# Minibinder replacements against a bacterial ATPase

Target, a bacterial ATPase: MAGLIVIGSEGMIKGFRLAGFEVMEAPPPKTDATALVERLEEEGRYAIIFMEDGLFNSISEETMRRIRKKGLPVIVPLSVSAGWKEKVREESPVARLIRRAIGYHIKIKK

Starting minibinder: SLRREGRRELRALERSPEFRELLRDVRRKFGKRVERRARRNLRRIIRDVEAGRIDPSSAEQVAILALAAVVRAVAEEFLN

Co-folded model of the target and the binder:
Amino acid sequence: MAGLIVIGSEGMIKGFRLAGFEVMEAPPPKTDATALVERLEEEGRYAIIFMEDGLFNSISEETMRRIRKKGLPVIVPLSVSAGWKEKVREESPVARLIRRAIGYHIKIKK
Amino acid sequence: SLRREGRRELRALERSPEFRELLRDVRRKFGKRVERRARRNLRRIIRDVEAGRIDPSSAEQVAILALAAVVRAVAEEFLN
């Protein structure tokens, strides 16, 4: 999908790639999230960046303020628990995880 | 068998009270149009898994596929 990219750890990225998203692997401990976002901003290829929560939280406040004022790209944090296994007949924590990811960080459109 | 488990989990998720609640939150926050898109996207993913075009191999991949259905619907609202 043009204008949209999903950035995060390998576990997150594999699932989004299966769903047909453009992805970029960026492991949180080794990735300078501020530099990455500034590079993507300069390239201007993406209107929306979905970013794993840990990476998002490591972006400098100065850079986020500047990008928000500029209006593009829109950066949306996603929270996904890694390594989760669950049985179908019991509780479905999948829906709970999705609700948390959506509920925490979808306030970009007023 | 892990792949078969992933297919069954997605189908069960579509029918679950938890997914209905998620869709209600999407409707509340983004409106009926986005909710319909999310539901449609999940059904398409389920069909792709049943057809073998997508082969999830873990519960994590199943969770991410369901999230991707919602994410795509929300993104389309931003991009028009």

All structures were computed, and whether a replacement strengthened, weakened or maintained binding was likewise predicted rather than measured.

## Helix 1 and the contacts around target Leu18 and Phe21

Arg8Leu, in helix 1 of the binder, left predicted affinity about where it was. Neither arginine nor leucine kept a lasting contact with the target, so the added hydrophobic surface apparently had nothing to cover. The starting design remained the template, the best design so far and the basis for the next mutant.

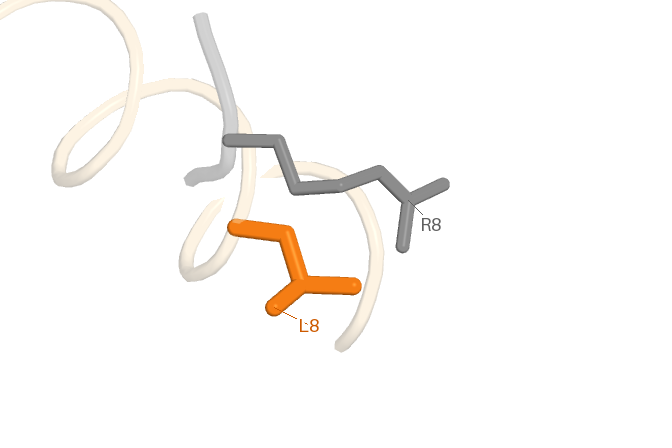
Arg8Leu, with the old side chain gray and the new one orange; target residues are blue in close-ups, but none is near enough to appear here. The close-ups each come from a single predicted structure, whose polar contacts are dashed; some don't hold up in repeat predictions, and the text doesn't count them.

Ile54Asp, in a binder loop, was predicted to destabilize the complex. Isoleucine had rested against target Leu18, whereas the mutant could not be placed on the target with confidence. A short, charged side chain was probably a poor partner for leucine, which offers nothing to compensate for stripping water from a carboxylate.

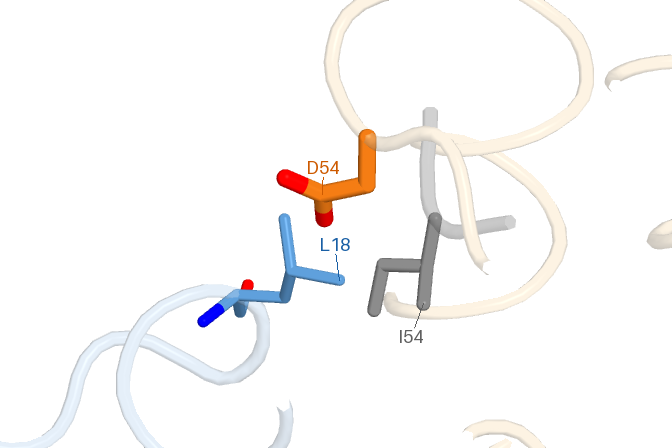
Ile54Asp beside target Leu18.

With Arg72Leu, in binder helix 4, predicted affinity fell. Arginine had donated a hydrogen bond to the backbone of target Ala19 and lain against target Phe21. The mutant gave no reliable binding geometry, but a leucine side chain cannot donate that bond, which may account for the loss.

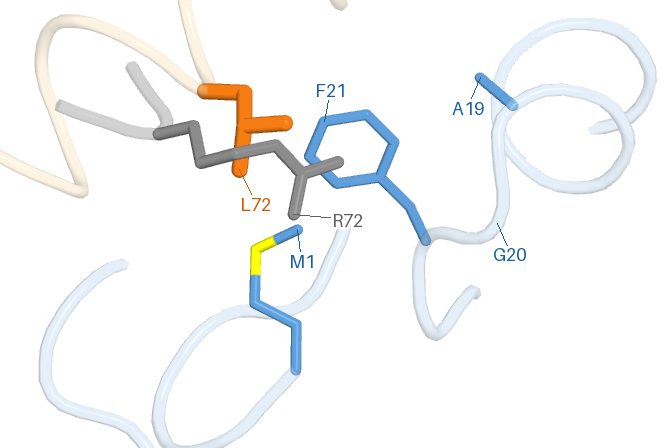
Arg72Leu with target Met1, Ala19, Gly20 and Phe21.

Arg72Phe, at the same position, also lowered predicted affinity. An aromatic ring could in principle pair with target Phe21, yet the binder's placement was again uncertain. Together, the two replacements suggested that hydrophobic bulk could not substitute for arginine's reach and hydrogen bonding. The template kept Arg72.

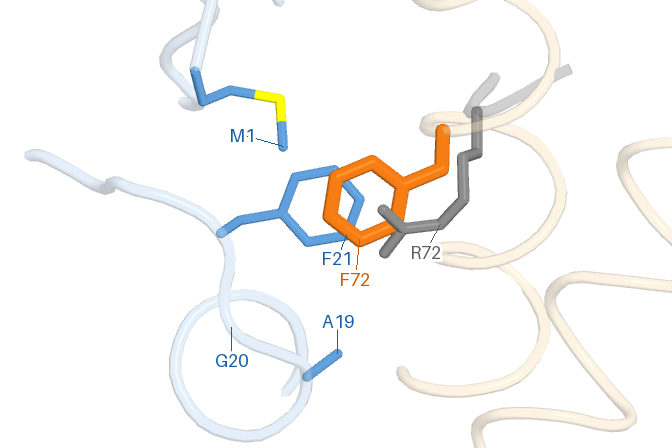
Arg72Phe with target Met1, Ala19, Gly20 and Phe21.

The helix 4 replacement Ala68Asn was predicted to destabilize the complex. The alanine methyl group had sat against target Phe16 and Phe21, and no dependable arrangement emerged with asparagine. A larger, polar amide probably fitted badly beside these rings, and asparagine is also less favorable in a helix.

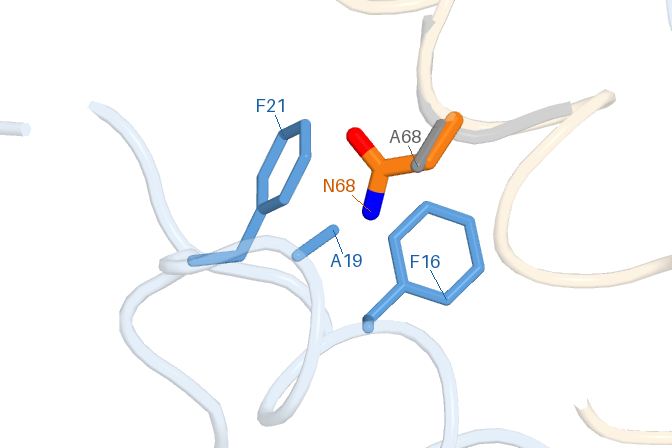
Ala68Asn, laid onto the earlier design's pose, with target Phe16, Ala19 and Phe21.

Back in the binder loop, Ile54Val made little difference to predicted affinity. Valine touched target Leu18 just as isoleucine had. Set beside the aspartate mutant, this suggested that hydrophobic character mattered more here than one extra carbon. With no gain, the template stayed as it was.

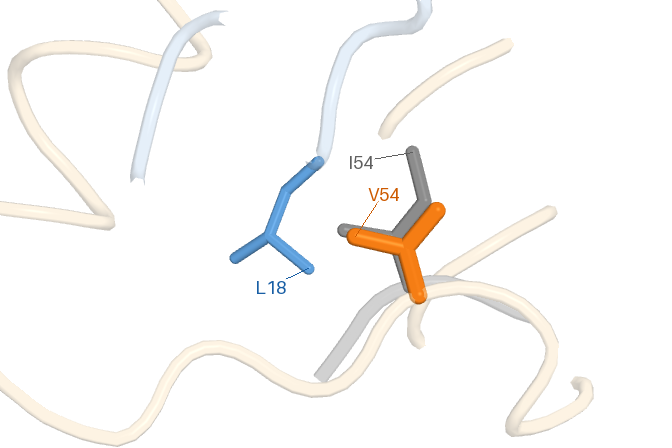
Ile54Val beside target Leu18.

## Helices 2 and 4 and the target's C-terminal stretch

Ala66Pro, in binder helix 4, was predicted to stabilize the complex greatly. Alanine had only grazed target Val94 and Ile98, and proline made no persistent contact, but the binder shifted and its Leu79 gained a contact with target Met1. Proline restricts the backbone and often bends a helix, so it may have acted by reseating the binder; its own contacts did not explain the gain. This mutant became the template.

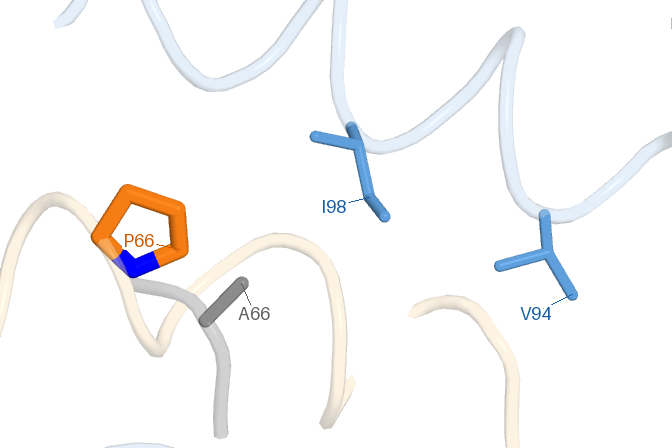
Ala66Pro with target Val94 and Ile98.

Predicted affinity was essentially unchanged by Phe30Ile, in binder helix 2. In the new template, phenylalanine had leaned on target Ile108. The smaller isoleucine lost that contact and the binder moved, suggesting that the contact was either dispensable or offset by the movement. The replacement was not carried forward.

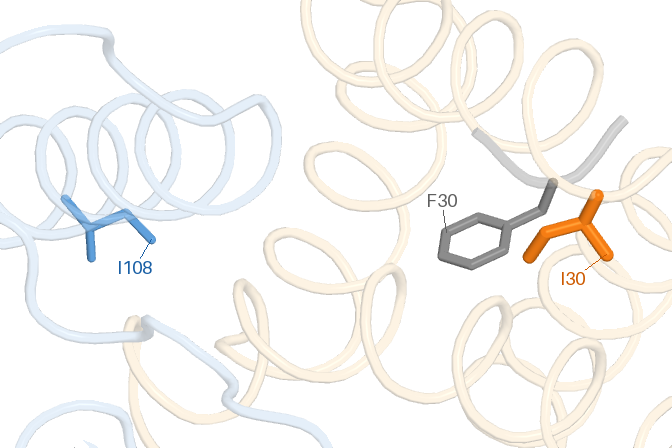
Phe30Ile beside target Ile108.

Val62Asp, in binder helix 4, caused a steep fall in predicted affinity. Valine had held no steady contact with the target, so lost interface packing did not explain the result, and the mutant had no trustworthy placement. The charge may have disturbed the binder's own fold, particularly as aspartate is a poor helix former.

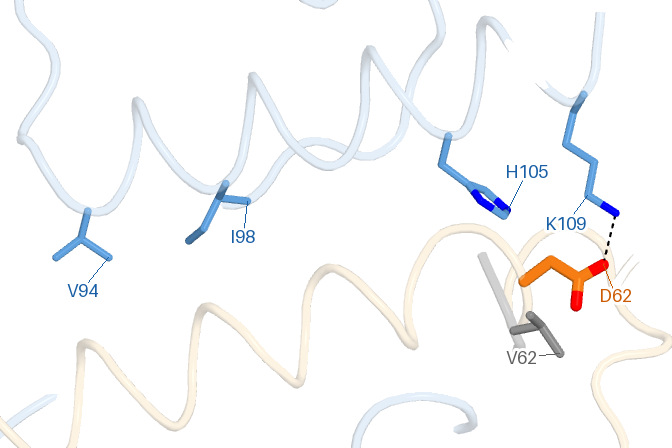
Val62Asp with target Val94, Ile98, His105 and Lys109.

Further along helix 4, Leu67Gln was predicted to destabilize the complex. Leucine had nestled among target Phe16, Tyr104 and Ile106, while glutamine, in a shifted binder, merely brushed target Val80 and Pro93. Binder Phe78 picked up target Val74, without making up the difference. The largely nonpolar site seemed ill suited to an amide, and Leu67 was retained.

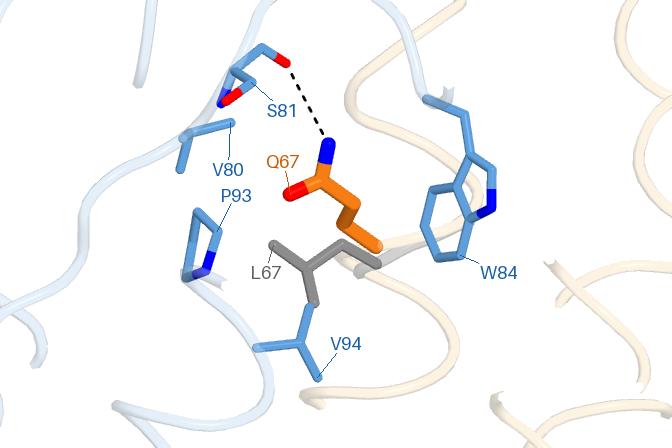
Leu67Gln, with the old binder laid onto the new pose, near target Val80, Ser81, Trp84, Pro93 and Val94.

## The patches at target Val94 and Phe50

Predicted affinity rose with Glu9Leu, in binder helix 1. Glutamate had touched target Val94, and leucine reached both Val94 and Leu97 on that target helix. The binder also shifted, bringing its Glu18 against target Gly103 and its Leu22 against target Tyr104 and Ile106. Exchanging a charge for a hydrocarbon probably suited this nonpolar patch and helped helix 2 settle nearby. Glu9Leu/Ala66Pro became the template.

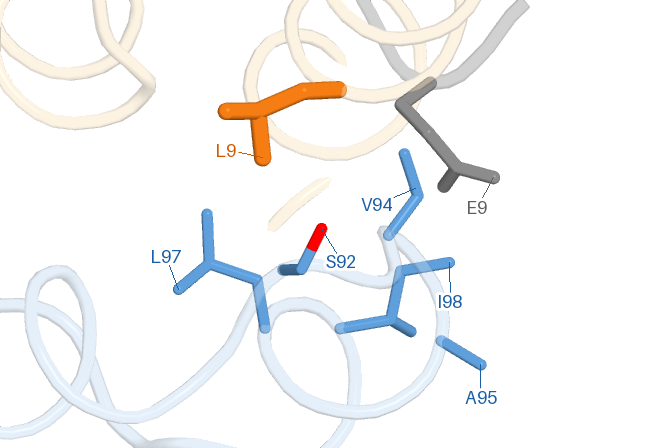
Glu9Leu with target Ser92, Val94, Ala95, Leu97 and Ile98.

Val71Ile, in binder helix 4, was predicted to destabilize the complex severely. Both side chains contacted target Phe16, Phe21, Phe50 and Leu78. However, the binder moved, separating its Glu18 from target Ile102 and Gly103, and its Leu22 from target Ile106. Valine may already have filled the pocket, so that even one more carbon displaced the binder at the expense of contacts elsewhere. Val71 stayed.

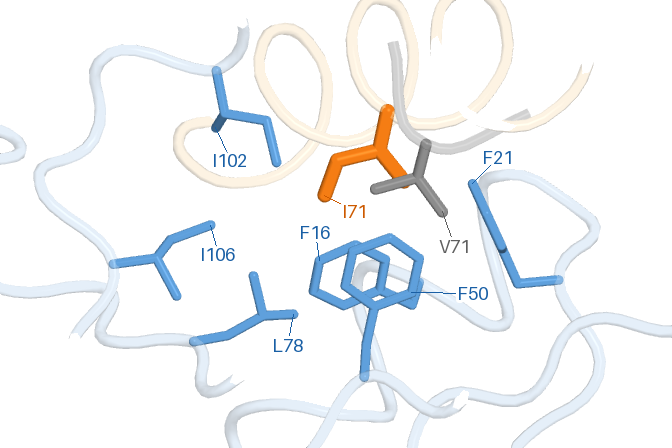
Val71Ile among target Phe16, Phe21, Phe50, Leu78, Ile102 and Ile106.

Leu9Gln, in helix 1, brought predicted affinity down. Leucine's contacts with target Val94 and Leu97 gave way to a glancing approach to target Trp84. As the binder shifted, its Glu18 left target Ile102 and Gly103, and its Leu22 left target Tyr104. Since neutral glutamine and charged glutamate both fared worse than leucine, the position appeared to need hydrophobicity beyond the simple removal of charge. The template kept Leu9.

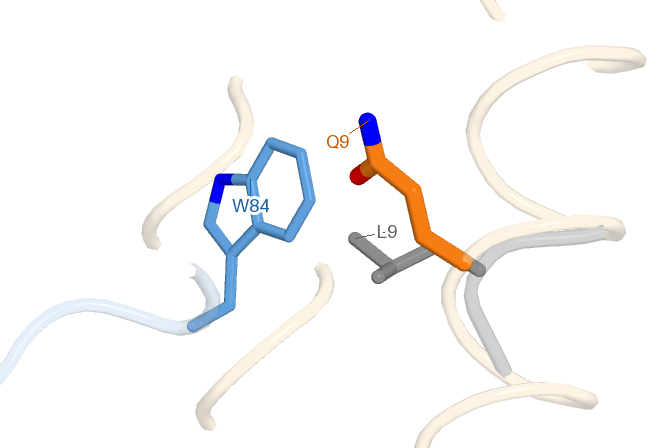
Leu9Gln, with the old binder laid onto the new pose, near target Trp84.

## The two ends of helix 4

With Phe78Ile, near the binder's C terminus, predicted affinity rose sharply. Phenylalanine had covered Ile48 and Val74 in the target's strands, whereas isoleucine kept only Ile48. Binder Gln61 also lost target Gly15, and binder Leu79 lost target Met1. These losses did not explain the improvement, although a smaller side chain may have fitted against the strands with less strain. Glu9Leu/Ala66Pro/Phe78Ile became the template.

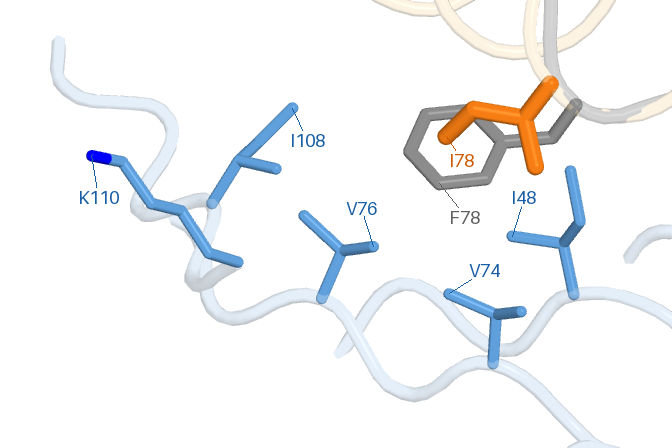
Phe78Ile with target Ile48, Val74, Val76, Ile108 and Lys110.

Ile64Thr, in the early part of helix 4, was predicted to destabilize the complex strongly. Threonine preserved isoleucine's contacts with target Gly15 and Phe16 but no longer reached target Val80. Elsewhere, binder Glu5, Glu18 and Phe19 lost target Val94, Gly103 and Tyr104, respectively. The smaller, more polar side chain probably underfilled a hydrophobic site that helped position the other helices. It was not adopted.

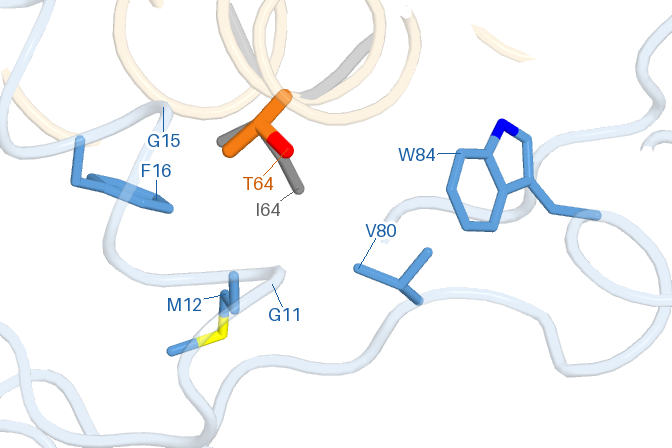
Ile64Thr with target Gly11, Met12, Gly15, Phe16, Val80 and Trp84.

Predicted affinity fell with Gln61Trp, about a turn earlier in the same helix. Glutamine had lain against target Lys14 and Leu18 and formed a hydrogen bond to the backbone of that lysine. Tryptophan kept both neighbors and added target Gly11, but the hydrogen bond disappeared. The extra surface apparently did not repay the lost polar interaction, and Gln61 was retained.

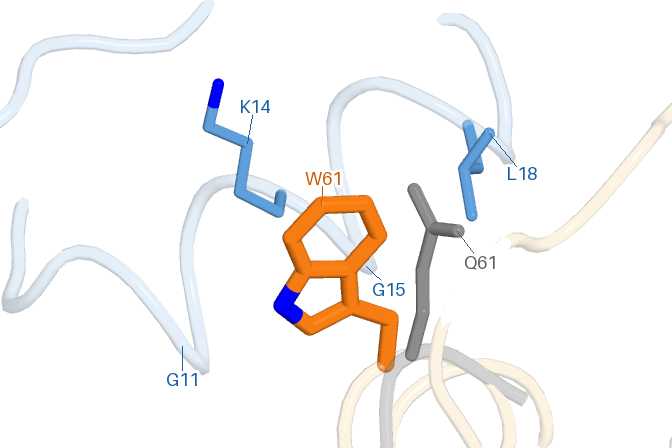
Gln61Trp with target Gly11, Lys14, Gly15 and Leu18.

## The interface as a whole

The best design was Glu9Leu/Ala66Pro/Phe78Ile, with a predicted affinity far above that of the starting minibinder and a confidently modelled interface.

Its sequence: SLRREGRRLLRALERSPEFRELLRDVRRKFGKRVERRARRNLRRIIRDVEAGRIDPSSAEQVAILPLAAVVRAVAEEILN

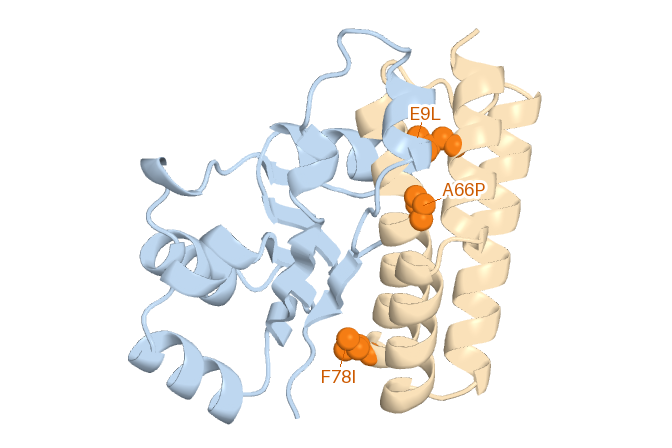
The whole final complex, with the target pale blue, the binder pale orange and the side chains from Glu9Leu/Ala66Pro/Phe78Ile as orange spheres.

The predictions favored a closely fitted hydrophobic face on binder helix 4. Its Ile64, Leu67, Ala68 and Val71 gathered around target Phe16, with Val71 also reaching target Phe21, Phe50 and Leu78. Size appeared to matter alongside chemistry: the preferred residues were large and aliphatic at binder positions 64 and 67, small at 68, valine over isoleucine at 71, and isoleucine over phenylalanine at 78. Beside this face, the models favored side chains able to hydrogen bond to the target backbone, as binder Gln61 did with target Lys14 and binder Arg72 with target Ala19.

Outside helix 4, the predictions favored leucine at binder position 9, which finally lay against target Leu97 and Ile98, and accepted either isoleucine or valine at 54, against target Leu18. Binder Pro66 was also favored, possibly for its effect on helix shape, and in the final model it joined binder Phe19 and Leu22 against target Tyr104.

The models argued against polar replacements at binder positions 9, 54, 64, 67 and 68, aspartate at 62, extra bulk at 71, and hydrophobic substitutes for the hydrogen-bonding residues at 61 and 72. What they favored for this target was a snug nonpolar fit, flanked by hydrogen bonds to its backbone.